# Nanobody variants against an Ig-like domain-containing protein

Target, an Ig-like domain-containing protein: MIFCYIFTGDVRQFSEFYFANEPQDMTVERDVPTMFNCMAIGNPKPTIEWKKDGTFLNLFGEMRRSILNNGSLRFSNIIHNKNEKPDEGLYQCVASVDSLGTIVSRMARLQVACKYISYSSNYGLMLDE

Starting nanobody, numbered sequentially rather than by an antibody scheme: QLQLVESGGGLVQAGGSMRLSCAASGTIRLYYMGWHRQAPGKQRELVARIGGRRIDYDDSVKGRFTISRDNTKNTVYLQMNSLKVEDTAVYYCAATPVAYYVGVVEKPYWGQGTQVTVSS

Modelled complex:
């Protein structure tokens, strides 16, 4: 909440503009769905875009990746093979409100787990086993 | 908190078939859903798991068992065909998030298990 000044006599209304949820670093295997969380609060509702490695993602016409209504970036499956590794990298959520400007989230790294790591164990589902 | 309830276990003759079900209390889309089994005196071992497009089987069940899911019912299935006496075990449903976040320890969610007994 930002209420950092008051004019003498009248309280001016401020529009809050901030991230309620920011993306976090993650490790995931190939061929599974995943999501980076992002939620920006503002009035009017902020426009959300995403950067990968410093470049805005162009998701027009794409079916595999999409920005959800809440601003999160969804992957229907992670692509990672010896010829291409398009999903690994540094991601950043970018929120804009014309009257308030633009804010950027923390950078979040997506790493894909090594395909040679065994998942066999007594627990069977732990990522480091 | 995700809760898992197994059903479908019981007694079956060798060579027979059985289908296990695991109903989840919430969405399973972002989880590895899996079946593990534990025979008497043995450690619990992974049988099969499914997450997104990824399906993994233990070598001992390949070609005989099929894991599948219905995301609209939040249910995962294990179809077991050509059952052997060696498949006798308690079968447990398990769920683990597909994404691993550094510094976060996620324990698997487990069901209470269902007994499968294969008679010769």
């Amino acid at each position: 909440m930002i209420f950092c000044y008051i004019f003498t006599g009248d309280v001016r209304q401020f529009s809050e503009f901030y991230f309620a949820n920011e993306p976090q670093d993650m490790t995931v295997e190939r061929d599974v769905p995943t999501m980076f969380n992002c939620m920006a609060i503002g009035n009017p509702k902020p426009t959300i875009e995403w950067k990968k490695d410093g470049t805005f993602l162009n998701l027009f016409g794409e079916m595999r990746r999409s920005i959800l209504n809440n601003g999160s970036l969804r992957f229907s499956n992670i692509i990672h093979n010896k010829n291409e590794k398009p999903d690994e990298g540094l991601y950043q959520c970018v929120a804009s409100v014309d009257s308030l400007g633009t804010i950027v989230s923390r950078m979040a790294r997506l790493q894909v787990a090594c395909k040679y790591i065994s998942y066999s164990s007594n627990y069977g589902l732990m990522l480091d086993e | 908190q995700l809760q898992l309830v197994e059903s479908g276990g019981g007694l079956v003759q060798a060579g027979g078939s059985m289908r296990l079900s695991c109903a989840a209390s919430g969405t399973i889309r972002l989880y590895y859903m899996g079946w593990h089994r534990q025979a008497p005196g043995k450690q619990r071992e992974l049988v099969a798991r499914i997450g997104g497009r990824r399906i993994d089987y233990d070598d001992s069940v390949k070609g005989r068992f099929t894991i599948s899911r219905d995301n609209t019912k939040n249910t995962v299935y294990l179809q077991m065909n050509s059952l052997k006496v060696e498949d006798t075990a308690v079968y447990y449903c398990a769920a683990t998030p597909v994404a691993y976040y550094v510094g976060v320890v996620e324990k698997p969610y487990w069901g209470q298990g269902t007994q499968v007994t294969v008679s010769s």

All structures and binding changes here are computed predictions, unconfirmed by measurement.

## Y to Q at position 101

Is binding impaired by Y to Q at position 101 of the starting nanobody?

Prediction: Yes, impaired. In CDR3, Y101 rests against target M26. The smaller glutamine may cover that methionine less well in this design, but the variant has no reliable pose to check. The start remains the running best.

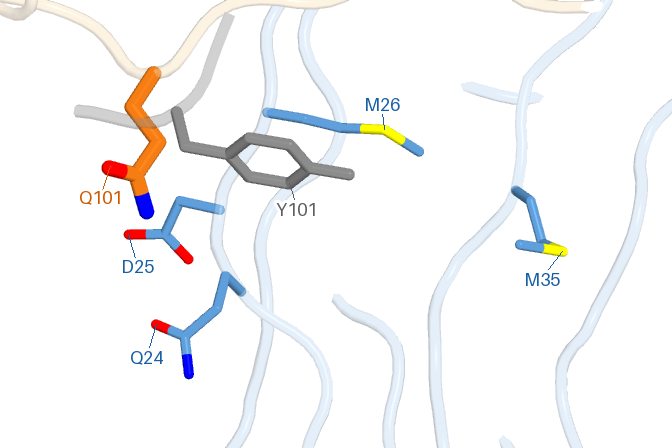
Y to Q at position 101, with the old side chain gray, the new one orange, and target Q24, D25, M26 and M35 blue. The close-ups each come from a single predicted structure, whose polar contacts are dashed; only those that persist from model to model count as bonds in the text.

## L to V at position 30

Would L to V at position 30 strengthen the binder's grip?

Prediction: No, it weakens the grip greatly. L30 in CDR1 lies against target P33. Valine cannot be placed with confidence; being shorter, it may fail to reach the proline ring.

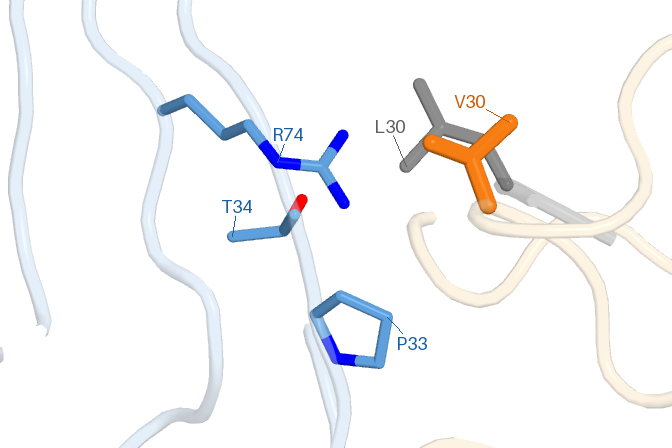
L to V at position 30, with target P33, T34 and R74.

## A to Y at position 99

Would the variant with A to Y at position 99 be preferred over the running best?

Prediction: No, the running best binds better. The methyl group of A99 in CDR3 meets target M26. Tyrosine's position is uncertain, and its ring may be too bulky here.

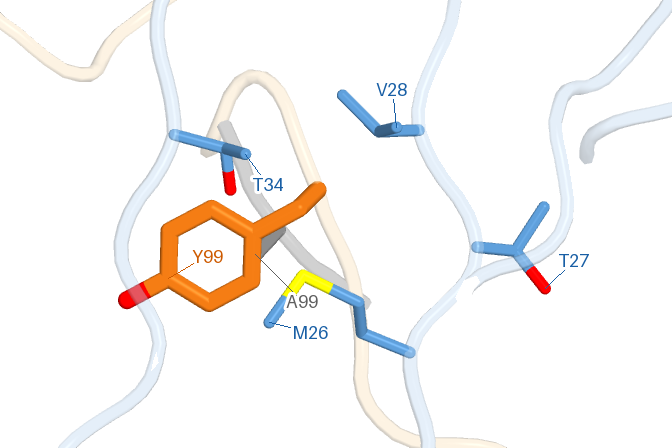
A to Y at position 99, with target M26, T27, V28 and T34.

## L to K at position 30

Would the binder bind better or worse after L to K at position 30?

Prediction: Much worse. No dependable pose emerges, but a charged lysine is probably a poor replacement for leucine against target P33. Together with valine, it suggests that both reach and nonpolar character matter.

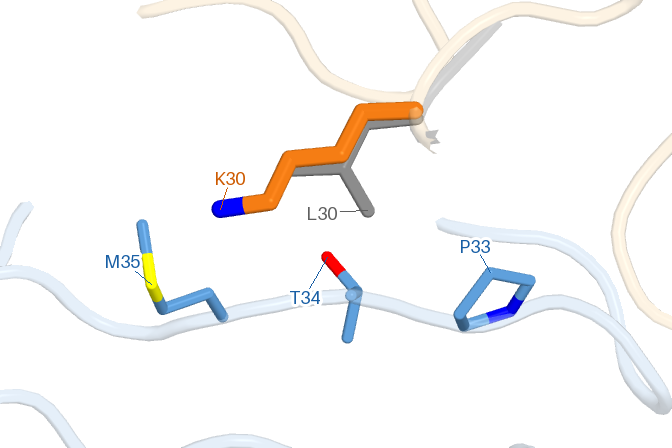
L to K at position 30, overlaid on the earlier pose, with target P33, T34 and M35.

## R to G at position 53

Would one anticipate weaker binding from R to G at position 53?

Prediction: Yes, far weaker. R53 in CDR2 forms a backbone-to-backbone hydrogen bond with target D31 and leans on D31 and N77. The variant's pose is unresolved, but glycine removes the side chain and may loosen the loop.

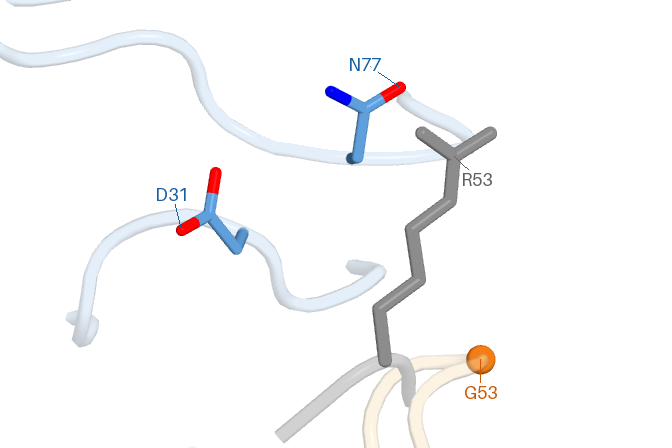
R to G at position 53, with target D31 and N77.

## G to P at position 51

Claim: G to P at position 51 makes a better binder. Agree or disagree?

Prediction: Disagree; it binds far worse. G51 in CDR2 only grazes target D31 and V32. Proline restricts the backbone and could distort the loop, though no trustworthy structure shows this.

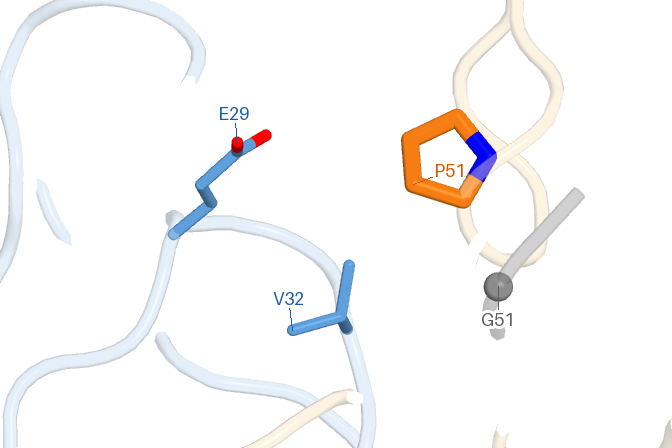
G to P at position 51, with target E29 and V32.

## V to I at position 98

Does V to I at position 98 impair binding?

Prediction: Yes, it does. V98 in CDR3 makes a nonpolar contact with target V32. Isoleucine's placement is unclear, but the cost of one extra carbon suggests a snug fit.

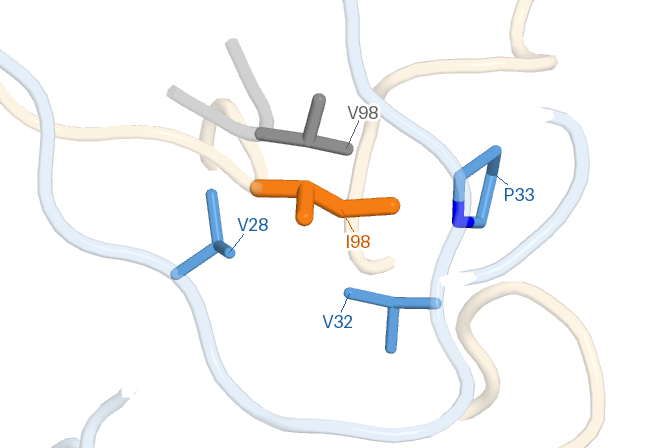
V to I at position 98, with target V28, V32 and P33.

## G to W at position 51

Would G to W at position 51 tighten the hold on the target?

Prediction: No, it loosens it sharply. Glycine just brushes target D31 and V32, and the tryptophan variant finds no convincing pose. Given the proline result, this position may need glycine's small size or backbone freedom.

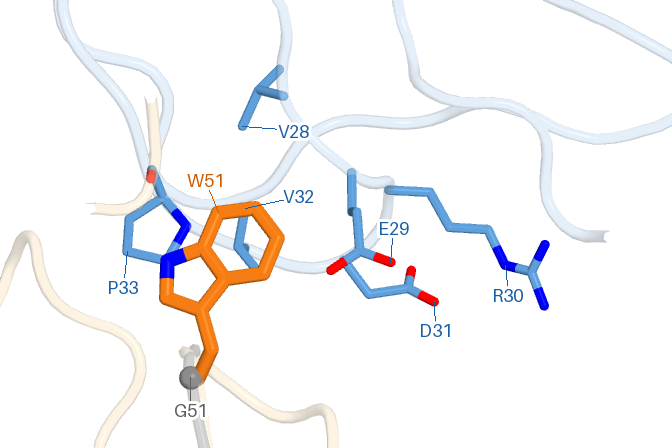
G to W at position 51, overlaid on the earlier pose, with target V28 through P33.

## R to W at position 49

Would R to W at position 49 be preferred for engaging the target?

Prediction: No, the running best binds far better. R49 in CDR2 forms a salt bridge with target E29 and touches Y119. Tryptophan's placement is doubtful, but it cannot supply that charge, which may explain the loss.

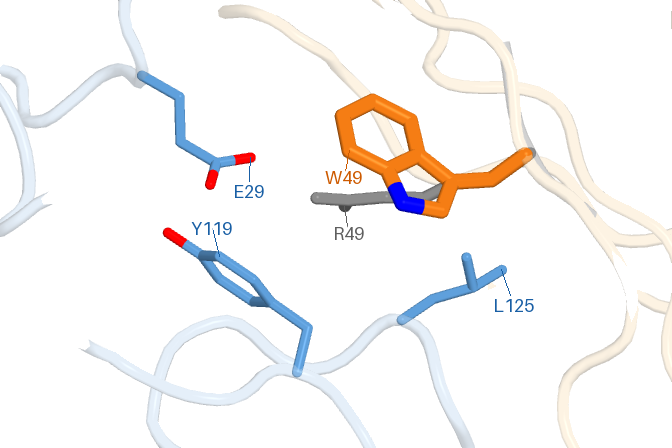
R to W at position 49, overlaid on the earlier pose, with target E29, Y119 and L125.

## R to E at position 29

Is binding better or worse after R to E at binder position 29?

Prediction: Better. R29 in CDR1 hardly reaches target P33, whereas glutamate forms a salt bridge with target R74. Offering that arginine an opposite charge likely explains the gain. This variant becomes the running best.

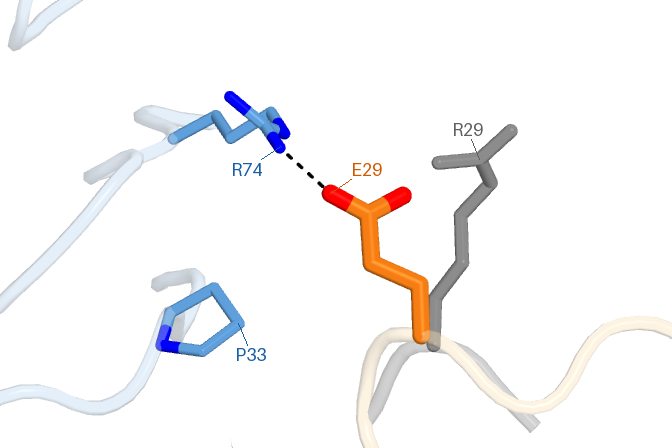
R to E at position 29, with target P33 and R74.

## V to G at position 102

Would one anticipate the variant with V to G at position 102 to bind less well?

Prediction: No; one would anticipate better binding. V102 in CDR3 has only glancing contact with target D25, while glycine makes a backbone-to-backbone hydrogen bond with it. The pose shifts, and binder A99 gains contact with target V28. Losing the side chain may let the backbones approach. The mutation joins E29 in the running best.

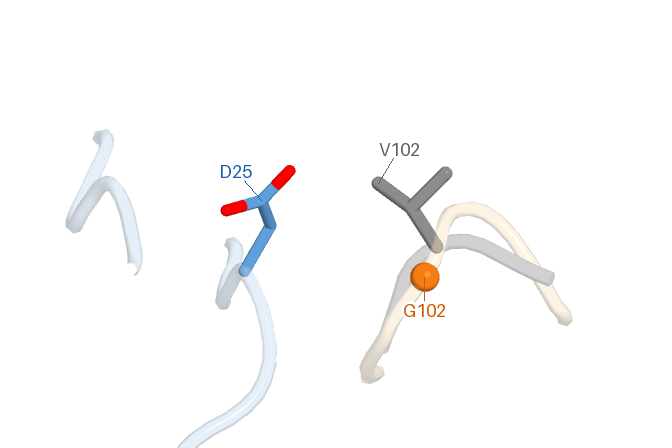
V to G at position 102, with target D25.

## R to Y at position 54

Claim: R to Y at position 54 improves on the running best. Agree or disagree?

Prediction: Disagree; it binds much worse. R54 in CDR2 lies along target E29, D31 and V32 and forms a salt bridge with that glutamate, despite sitting near the like-charged target R30. Tyrosine instead meets target K115 in a shifted pose. Binder L30 loses target M35, and binder R49 loses both target Y116 and its salt bridge to target E29. R54 therefore seems to anchor the wider interface.

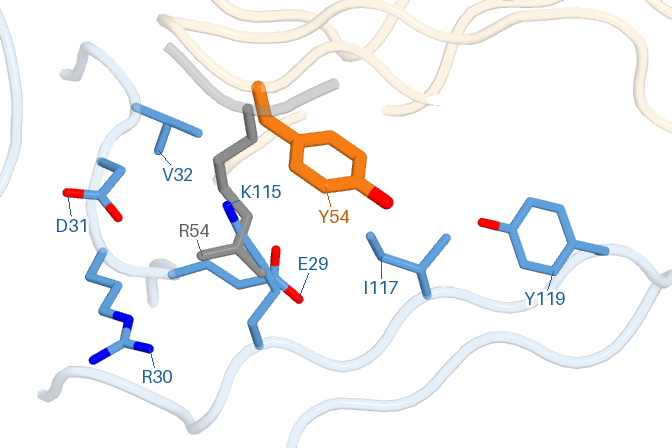
R to Y at position 54, with target E29 through V32, K115, I117 and Y119.

## V to I at position 105

Is binding impaired by V to I at position 105?

Prediction: No, it is about the same. Neither residue at this CDR3 position keeps consistent contact with the target. Binder R54 gains a hydrogen bond to the backbone of target R30, without evident benefit. The running best keeps valine.

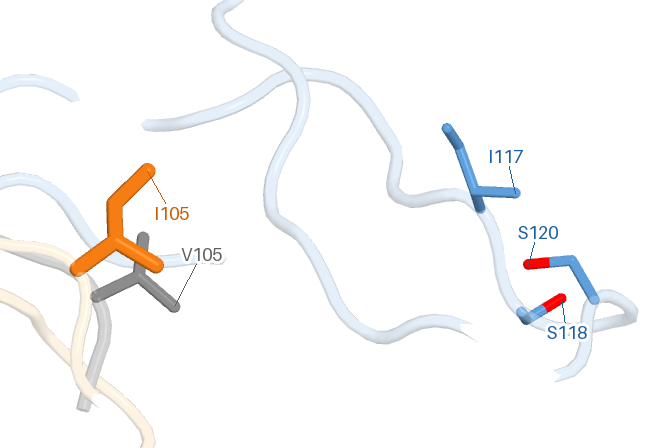
V to I at position 105, with target I117, S118 and S120.

## R to K at position 53

Would R to K at position 53 strengthen the grip?

Prediction: No, binding stays roughly where it was. Lysine keeps the backbone hydrogen bond with target D31 and the contact with N77, giving up only the packing against D31. Unlike glycine, another long side chain apparently suffices. Arginine stays.

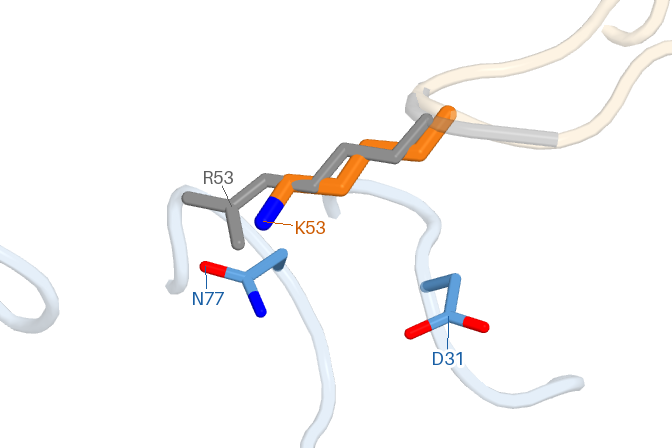
R to K at position 53, with target D31 and N77.

## Y to Q at position 101, alongside binder E29 and G102

Would the variant with Y to Q at position 101 be preferred over the current running best?

Prediction: Yes, it binds better. Y101 here touches target Q24 and M26 and hydrogen-bonds to the backbone of M35. Glutamine drops Q24 but keeps the other two, while binder E29 gains contact with target P33.

These contacts do not fully explain the gain. The same mutation is unfavorable in the starting design, so its effect seems to depend on context, perhaps the shifted pose that accompanies G102. This variant becomes the running best.

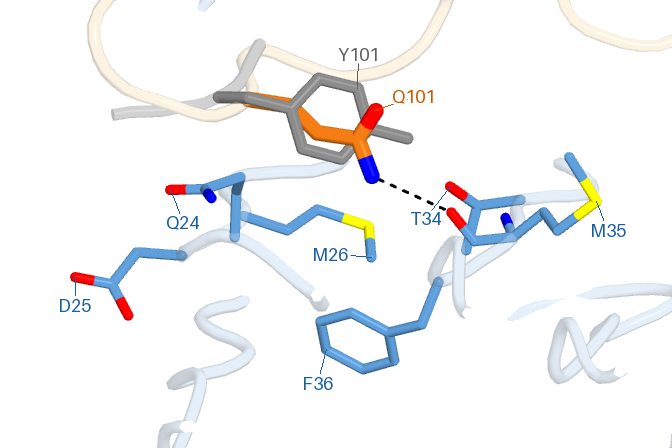
Y to Q at position 101, with target Q24 through M26 and T34 through F36.

## R to K at position 53, alongside binder Q101

With Q101 in place, is binding better or worse after R to K at position 53?

Prediction: Neither, it should be similar. Lysine again loses the packing against target D31 while preserving the backbone bond to it and the contact with N77. The running best is unchanged.

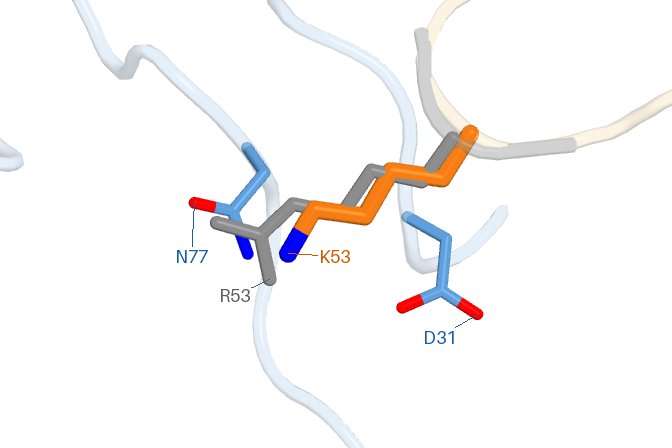
R to K at position 53, with target D31 and N77.

## The best design

The overall best combines R to E at position 29, Y to Q at position 101 and V to G at position 102. It is predicted to bind far better than the start, with moderate confidence in the modelled interface.

Its sequence: QLQLVESGGGLVQAGGSMRLSCAASGTIELYYMGWHRQAPGKQRELVARIGGRRIDYDDSVKGRFTISRDNTKNTVYLQMNSLKVEDTAVYYCAATPVAYQGGVVEKPYWGQGTQVTVSS

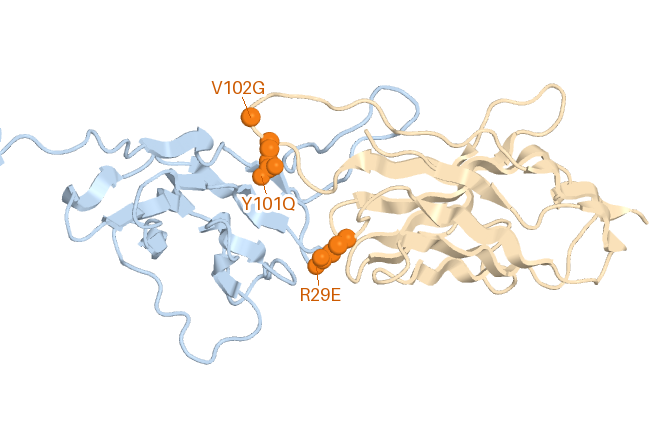
The whole final complex, with the target pale blue, the binder pale orange and side chains that differ from the start as orange spheres.

## What does this target want from a binder?

In CDR1, the predictions favor glutamate at 29 opposite target R74, and leucine at 30 against target P33, T34 and M35. Binder Y32 hydrogen-bonds to target E29, though no variant tests it.

In CDR2, they favor arginine at 54, paired with target E29, and at 49, which in the final model contacts target Y116 without its earlier salt bridge. Position 51 does best as glycine, and 53 accepts arginine or lysine beside target D31 and N77.

In CDR3, they favor compact nonpolar residues, V98 and A99, against target V32, M26 and V28. Binder Y100 and G102 make backbone hydrogen bonds with target T27 and D25. Glutamine at 101 is preferred once binder E29 and G102 are present.

The predictions disfavor aromatic replacements at 49, 51, 54 and 99, proline at 51, glycine at 53, isoleucine at 98, and valine or lysine at 30.